The target was a DUF6924 domain-containing protein from Kitasatospora, possibly just one domain of it: MVRADFADPAAWRRLCEVMATPTGEGFLPVVVPVDDPAFDGLTVTDLTPRLPPHYSHPLLVVADRSTLADPELPLLAAYLRDPATPTVRVAAAALWSIENNLSIANLDFVDFVRSAGPDGVFRGF

The starting design was a 94-residue minibinder: SKMKQILNRKRLRKFFQDEREDIIEYIEEEREDVDDEEAQELLDEILELLEEDDPDNYDEIFEKMEEYAGIVLGDDPESGIIFVLQIYQWIRNR

Predicted starting complex, target first:
């Protein structure tokens, strides 16, 4: 989970707290927060070549200005194994569903794109 | 209606094949904590099928896992995938 906006430190701390808070069923997204000011204002396209050479996970998650300005903390999720696949906004509380299901291959990334609400934000099934 | 999060038997075979030994360990530990006799029998059957290491067993394994999840998590279409996700969480967090 890459921080791409540094204007609101309190919103970033709140996002990290949400990521560390299990669901009622005990689920967490398996993510690593990346808090490097060098990534301020960078897009998915800018960030992809900066990933470590051994980074093998199909999911890139970005906390940008739109993420940190909204109480639902809608993260930008990108599928790295097919650049033609659209990105999706995901409410921070729902990130566990995307990460867990992709990691076990239960669902495809497009299933989350198709399940986003009318505003383009995935909030769960 | 929205698409429900349900267990996808065809796709989950690879996860179970790749993590078979860890899944066996999880089921063995789960078996020690379960008091319901029917649930215990289902876990014993799942273990036997997993230990055979036969790809043809996975349809039966998933059927028994959905039945087990119905007993311990509730009779809900999502219970099966919730149980599999609990296994995933355990593997990644130990």

The site comprised the target's loop from Glu25 to Val30, its helical residues from Trp96 to Ile104, and the stretch from Ala105 to Asp108, with Asp111, Ser115 and Phe125 nearby. The binder met it with its N-terminal loop and its first and fourth helices. All structures and outcomes here were predicted by computer, and none was measured. Each variant was compared with the reference, the best design up to that point.

The first variant was R11Q+I81V. The binder's Arg11 had formed a salt bridge with target Asp108, and Ile81 had rested against target Asn106. Predicted binding went down, and the starting design remained the reference. The variant could not be placed reliably on the target; losing the charge pair, shortening Ile81 or both may have been responsible.

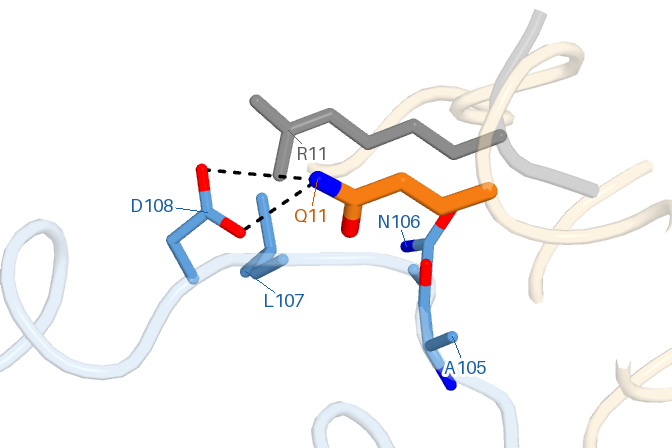
R11Q near target Ala105 to Asp108, with the old side chain gray, the new one orange and target residues blue. Here and below, any dashes link polar atoms that lie close in one sampled model; some don't hold up in repeat predictions, and the text doesn't count them.

I81L+Q86A changed the same isoleucine and the fourth helix's Gln86, which had lain against target Phe27. The prediction was a probable wash. Leu81 only grazed target Asn101, Ile104 and Asn106, and Ala86 hardly reached Phe27. Small gains elsewhere, including binder Arg11 against target Ala105, may have offset the looser fit.

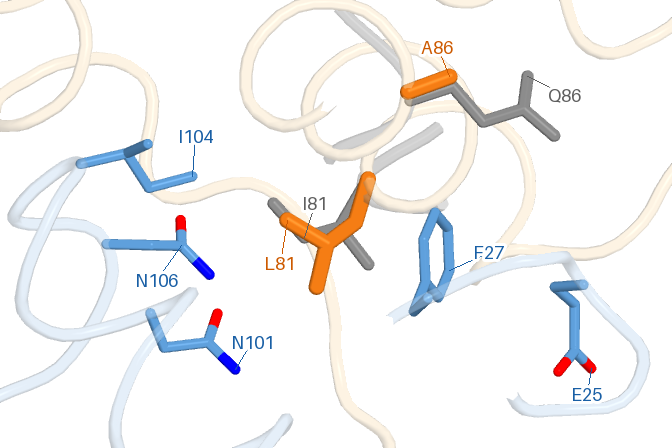
I81L+Q86A with target Glu25, Phe27, Asn101, Ile104 and Asn106.

I71A+I82Q replaced Ile71, which had no lasting target contact, and Ile82, which had touched target Phe27. The modelled interface became neither stronger nor weaker. Ala71 stayed clear and Gln82 still met the ring, suggesting that this contact did not require a hydrophobic side chain.

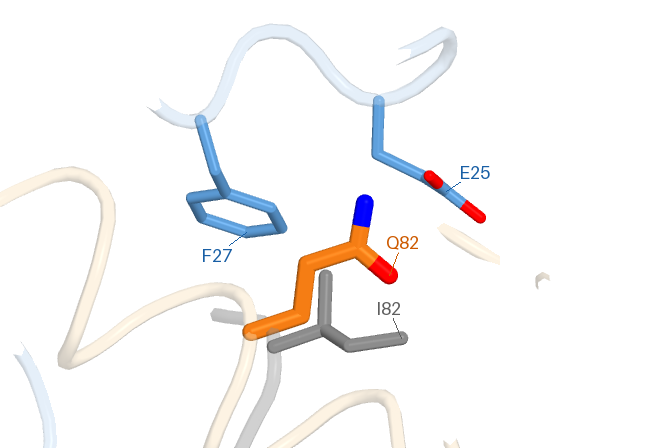
I82Q beside target Glu25 and Phe27.

In N8Q+F15A, the binder's Asn8 had made a backbone hydrogen bond to target Asn106, and Phe15 had covered target Ile104. This variant was predicted to bind worse, and no dependable pose emerged. Alanine would leave Ile104 less covered, but the loop substitution could also have contributed.

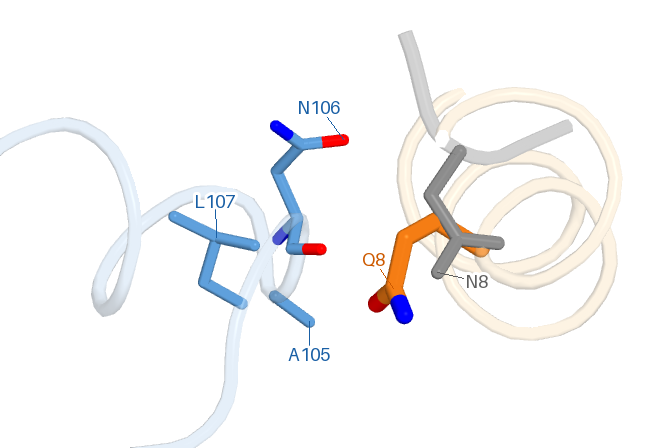
N8Q near target Ala105, Asn106 and Leu107, with the variant laid onto the earlier design's pose.

N8Q+R11Q combined substitutions at the residues bonded to target Asn106 and Asp108. Computed binding fell, again with an uncertain placement. Glutamine cannot supply arginine's charge, and it may have unsettled the loop at position 8, though neither substitution was tested alone.

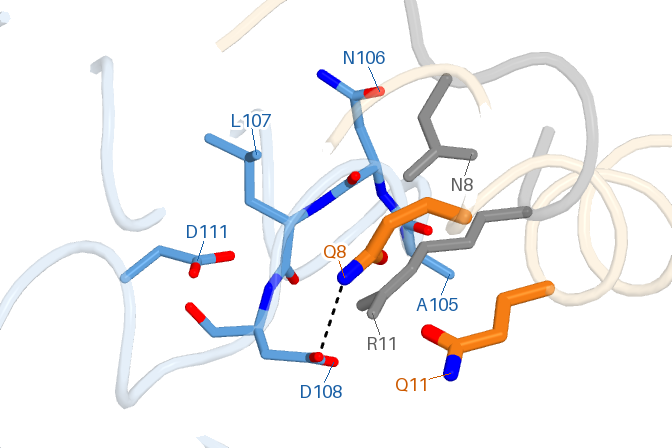
N8Q+R11Q near target Ala105 to Asp108 and Asp111.

K4L+F15Y altered Lys4, which had brushed target Phe125, and the phenylalanine over target Ile104. The prediction showed little difference. Leu4 remained marginal, while Tyr15 kept the Ile104 contact, presumably because it preserved the ring.

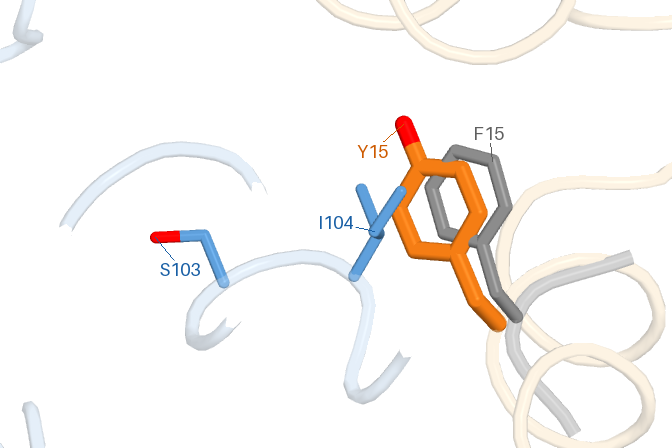
F15Y beside target Ser103 and Ile104.

Q89N+R92V lay in the fourth helix. Gln89 had touched target Phe27 and hydrogen-bonded to Asn100 and the backbone of Leu28, while Arg92 had leaned on target Val30. The modelled interface became much stronger, and this variant became the reference. Asn89 and Val92 kept all those interactions, and binder Tyr88 gained packing against target Glu99. The contacts hardly explained so large a gain. Shorter side chains may have made the same interactions with less loss of freedom, but their contributions could not be separated.

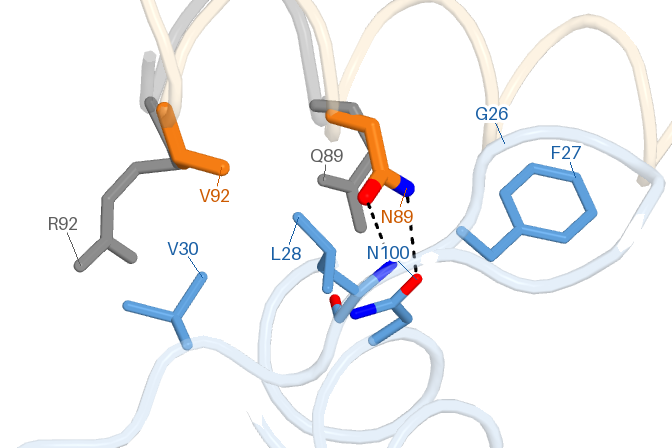
Q89N+R92V with target Gly26, Phe27, Leu28, Val30 and Asn100.

L7V shortened a loop residue that had only skimmed target Asn106. The variant was expected to bind worse and was set aside. Val7 skimmed Asn106 too, but binder Met3 lost the contacts it then had with target Asp111 and Phe125. The β-branched valine may have shifted the loop.

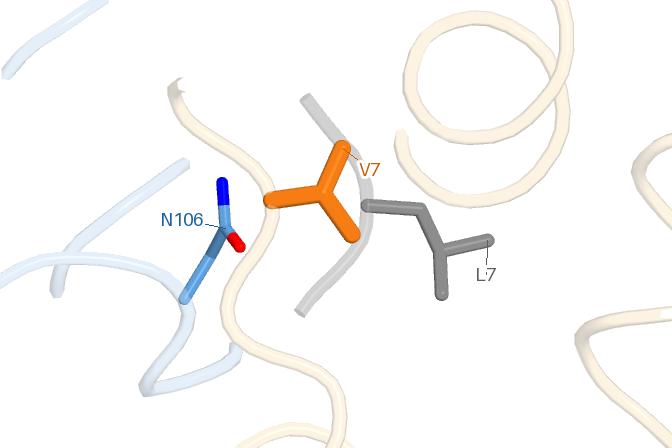
L7V beside target Asn106.

Q5M replaced a loop glutamine that had hydrogen-bonded to target Asn101 and touched Phe125. Predicted binding rose, and Met5 was carried forward. It gave up the hydrogen bond but lay against both Trp96 and Phe125 of the target. A flexible, nonpolar side chain probably suited these aromatic rings better than an amide did.

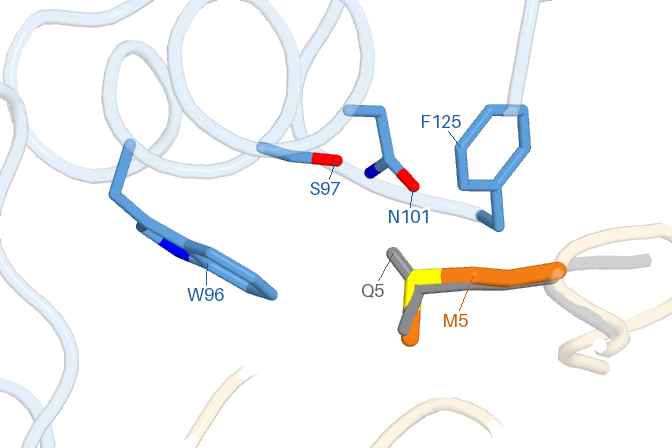
Q5M among target Trp96, Ser97, Asn101 and Phe125.

N8D+F15M returned to the binder residues facing target Asn106 and Ile104. The prediction was a severe impairment, with no trustworthy pose. Asp8 would bring negative charge near the target's Asp108, and Met15 lacked the ring, so either could have been costly.

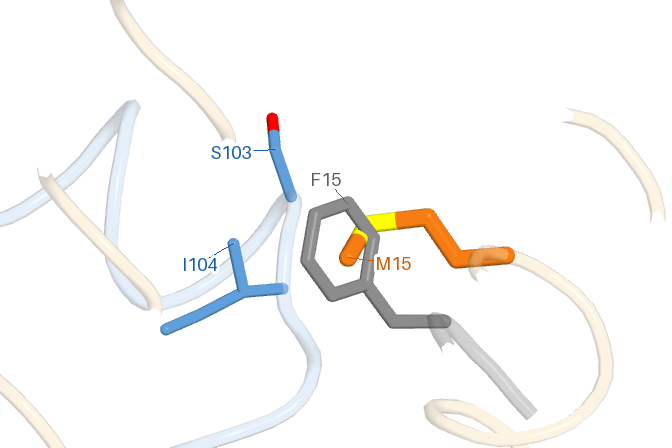
F15M near target Ser103 and Ile104.

I82Y+N89Q enlarged Ile82, by then only grazing target Glu25 and Phe27, and restored glutamine in place of the asparagine bonded to target Leu28 and Asn100. The computed interface weakened, so Ile82 and Asn89 stayed. Tyr82 lay more fully against Glu25 and Phe27, and Gln89 kept the asparagine's interactions. The contacts did not account for the loss; the result fitted a preference for the shorter amide without proving it.

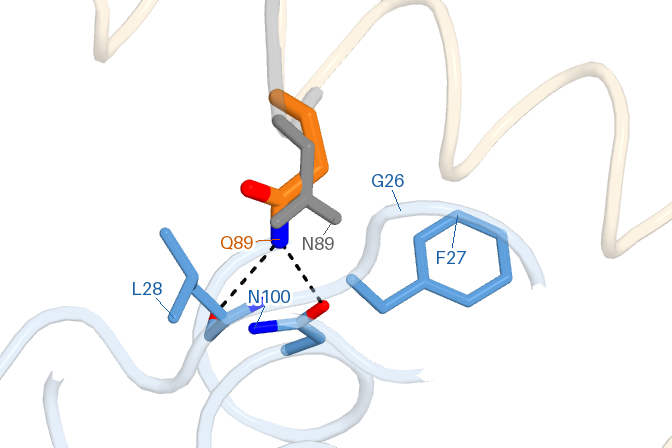
N89Q with target Gly26, Phe27, Leu28 and Asn100.

K4H changed a lysine that now just reached target Leu107. The variant was predicted to bind about as well and was not kept. His4 made no persistent contact, so this position apparently contributed little.

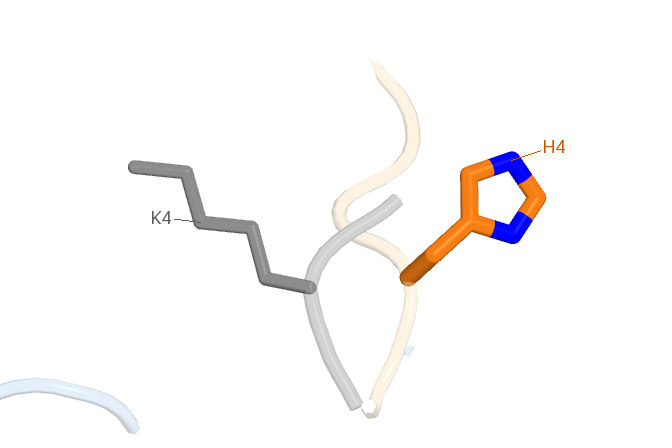
K4H, with no target residue close enough to be drawn.

K2Y+N89H changed Lys2, which had no regular target contact, and again the asparagine bridging target Leu28 and Asn100. Predicted binding declined, and the reference stood. Tyr2 found no partner. His89 touched Phe27 and Leu28 and still bonded to Asn100, but the hydrogen bond to the Leu28 backbone disappeared, as did binder Val92's contact with target Val30. The ring may have been too bulky here.

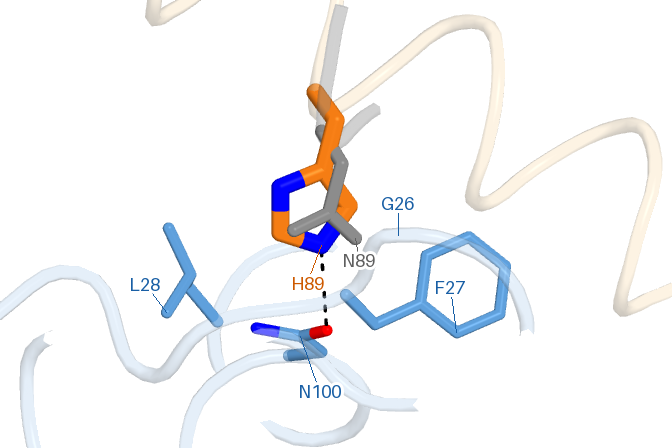
N89H with target Gly26, Phe27, Leu28 and Asn100.

M3K replaced a methionine that had no stable target contact in the current reference. It came out as a probable wash in the prediction, and Met3 stayed. Lys3 formed a salt bridge with target Asp111 and touched Phe125, but a charge pair near a flexible terminus may barely repay the cost of ordering and desolvating it.

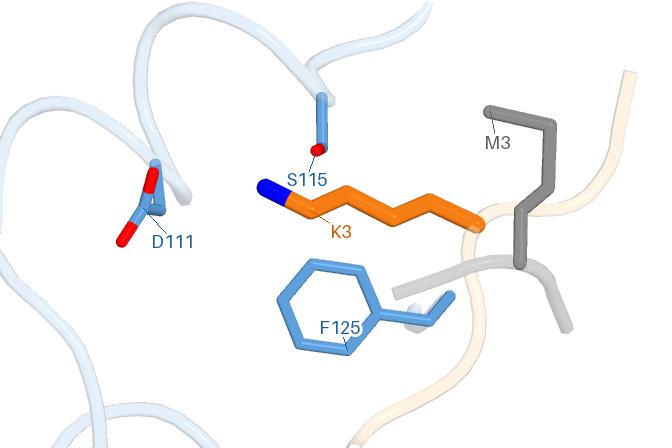
M3K near target Asp111, Ser115 and Phe125.

In R11H+L85Y, Arg11 had touched target Ala105 and paired with Asp108, while Leu85 had sat among target Phe27, Asn100 and Ile104. The modelled interface became far weaker, and the variant was dropped. His11 touched Ala105 and Asn106 and bonded to the Ala105 backbone, but the salt bridge was gone. Tyr85 kept Phe27 and Ile104, lost Asn100, reached Trp96 and hydrogen-bonded to Asn101. The missing charge, crowding by the tyrosine or both probably outweighed these additions.

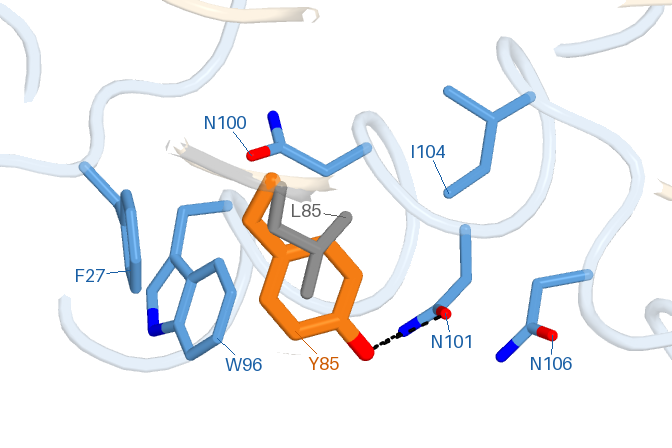
L85Y among target Phe27, Trp96, Asn100, Asn101, Ile104 and Asn106.

L73F+N93R changed Leu73, in the third helix and without steady target contact, and Asn93, which had lightly touched target Leu28. The variant was predicted to bind better and became the reference. Arg93 lay along Leu28 and hydrogen-bonded to the backbones of Leu28 and Pro29. Binder Gln86 also gained a bond to the target's Glu25 backbone, and Met5 reached target Asn101. Arginine's reach toward backbone carbonyls offered a plausible explanation, although Phe73, still off the interface, could have helped through the binder's fold.

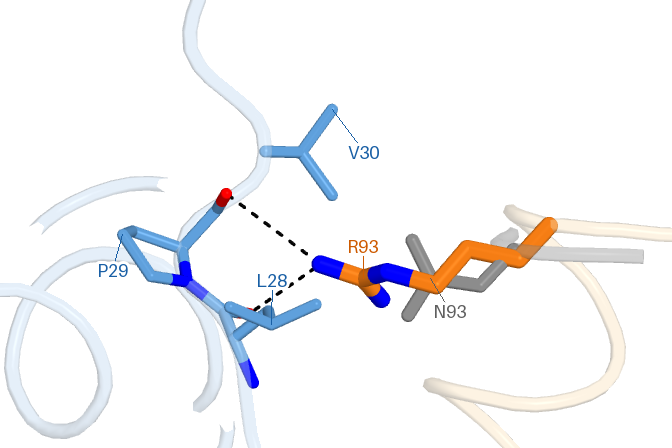
N93R beside target Leu28, Pro29 and Val30.

The best design carried Q5M+L73F+Q89N+R92V+N93R and was predicted to bind far better than the start, with a confidently modelled interface: SKMKMILNRKRLRKFFQDEREDIIEYIEEEREDVDDEEAQELLDEILELLEEDDPDNYDEIFEKMEEYAGIVFGDDPESGIIFVLQIYNWIVRR

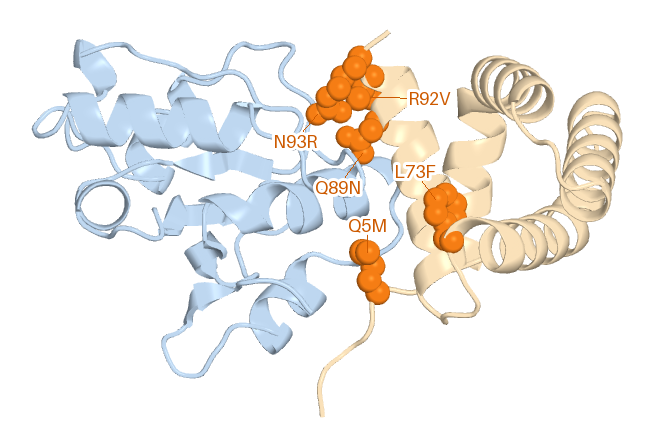
The whole final complex, with the target pale blue, the binder pale orange and the side chains that differ from the start as orange spheres.

Overall, the predictions favored a fourth helix fitted closely to the target. Leu85 sat between target Phe27 and Ile104, and Tyr88, never varied, hydrogen-bonded to target Glu99 and Ser103. The best combination along the target's Phe27 to Val30 loop was a short amide at 89, a compact hydrophobe at 92 and a long hydrogen-bond donor at 93. At the other end, the predictions favored methionine at 5 against target Trp96 and Phe125, leucine over valine at 7, and keeping Asn8 beside target Asn106, Arg11 opposite Asp108 and an aromatic ring at 15 over Ile104.

Binder positions 3 and 4 tolerated change without predicted benefit. The predictions disfavored variants that replaced Asn8 or Arg11, removed the ring at 15, or added bulk at 85 or 89, though all these changes came in pairs and individual blame remained uncertain.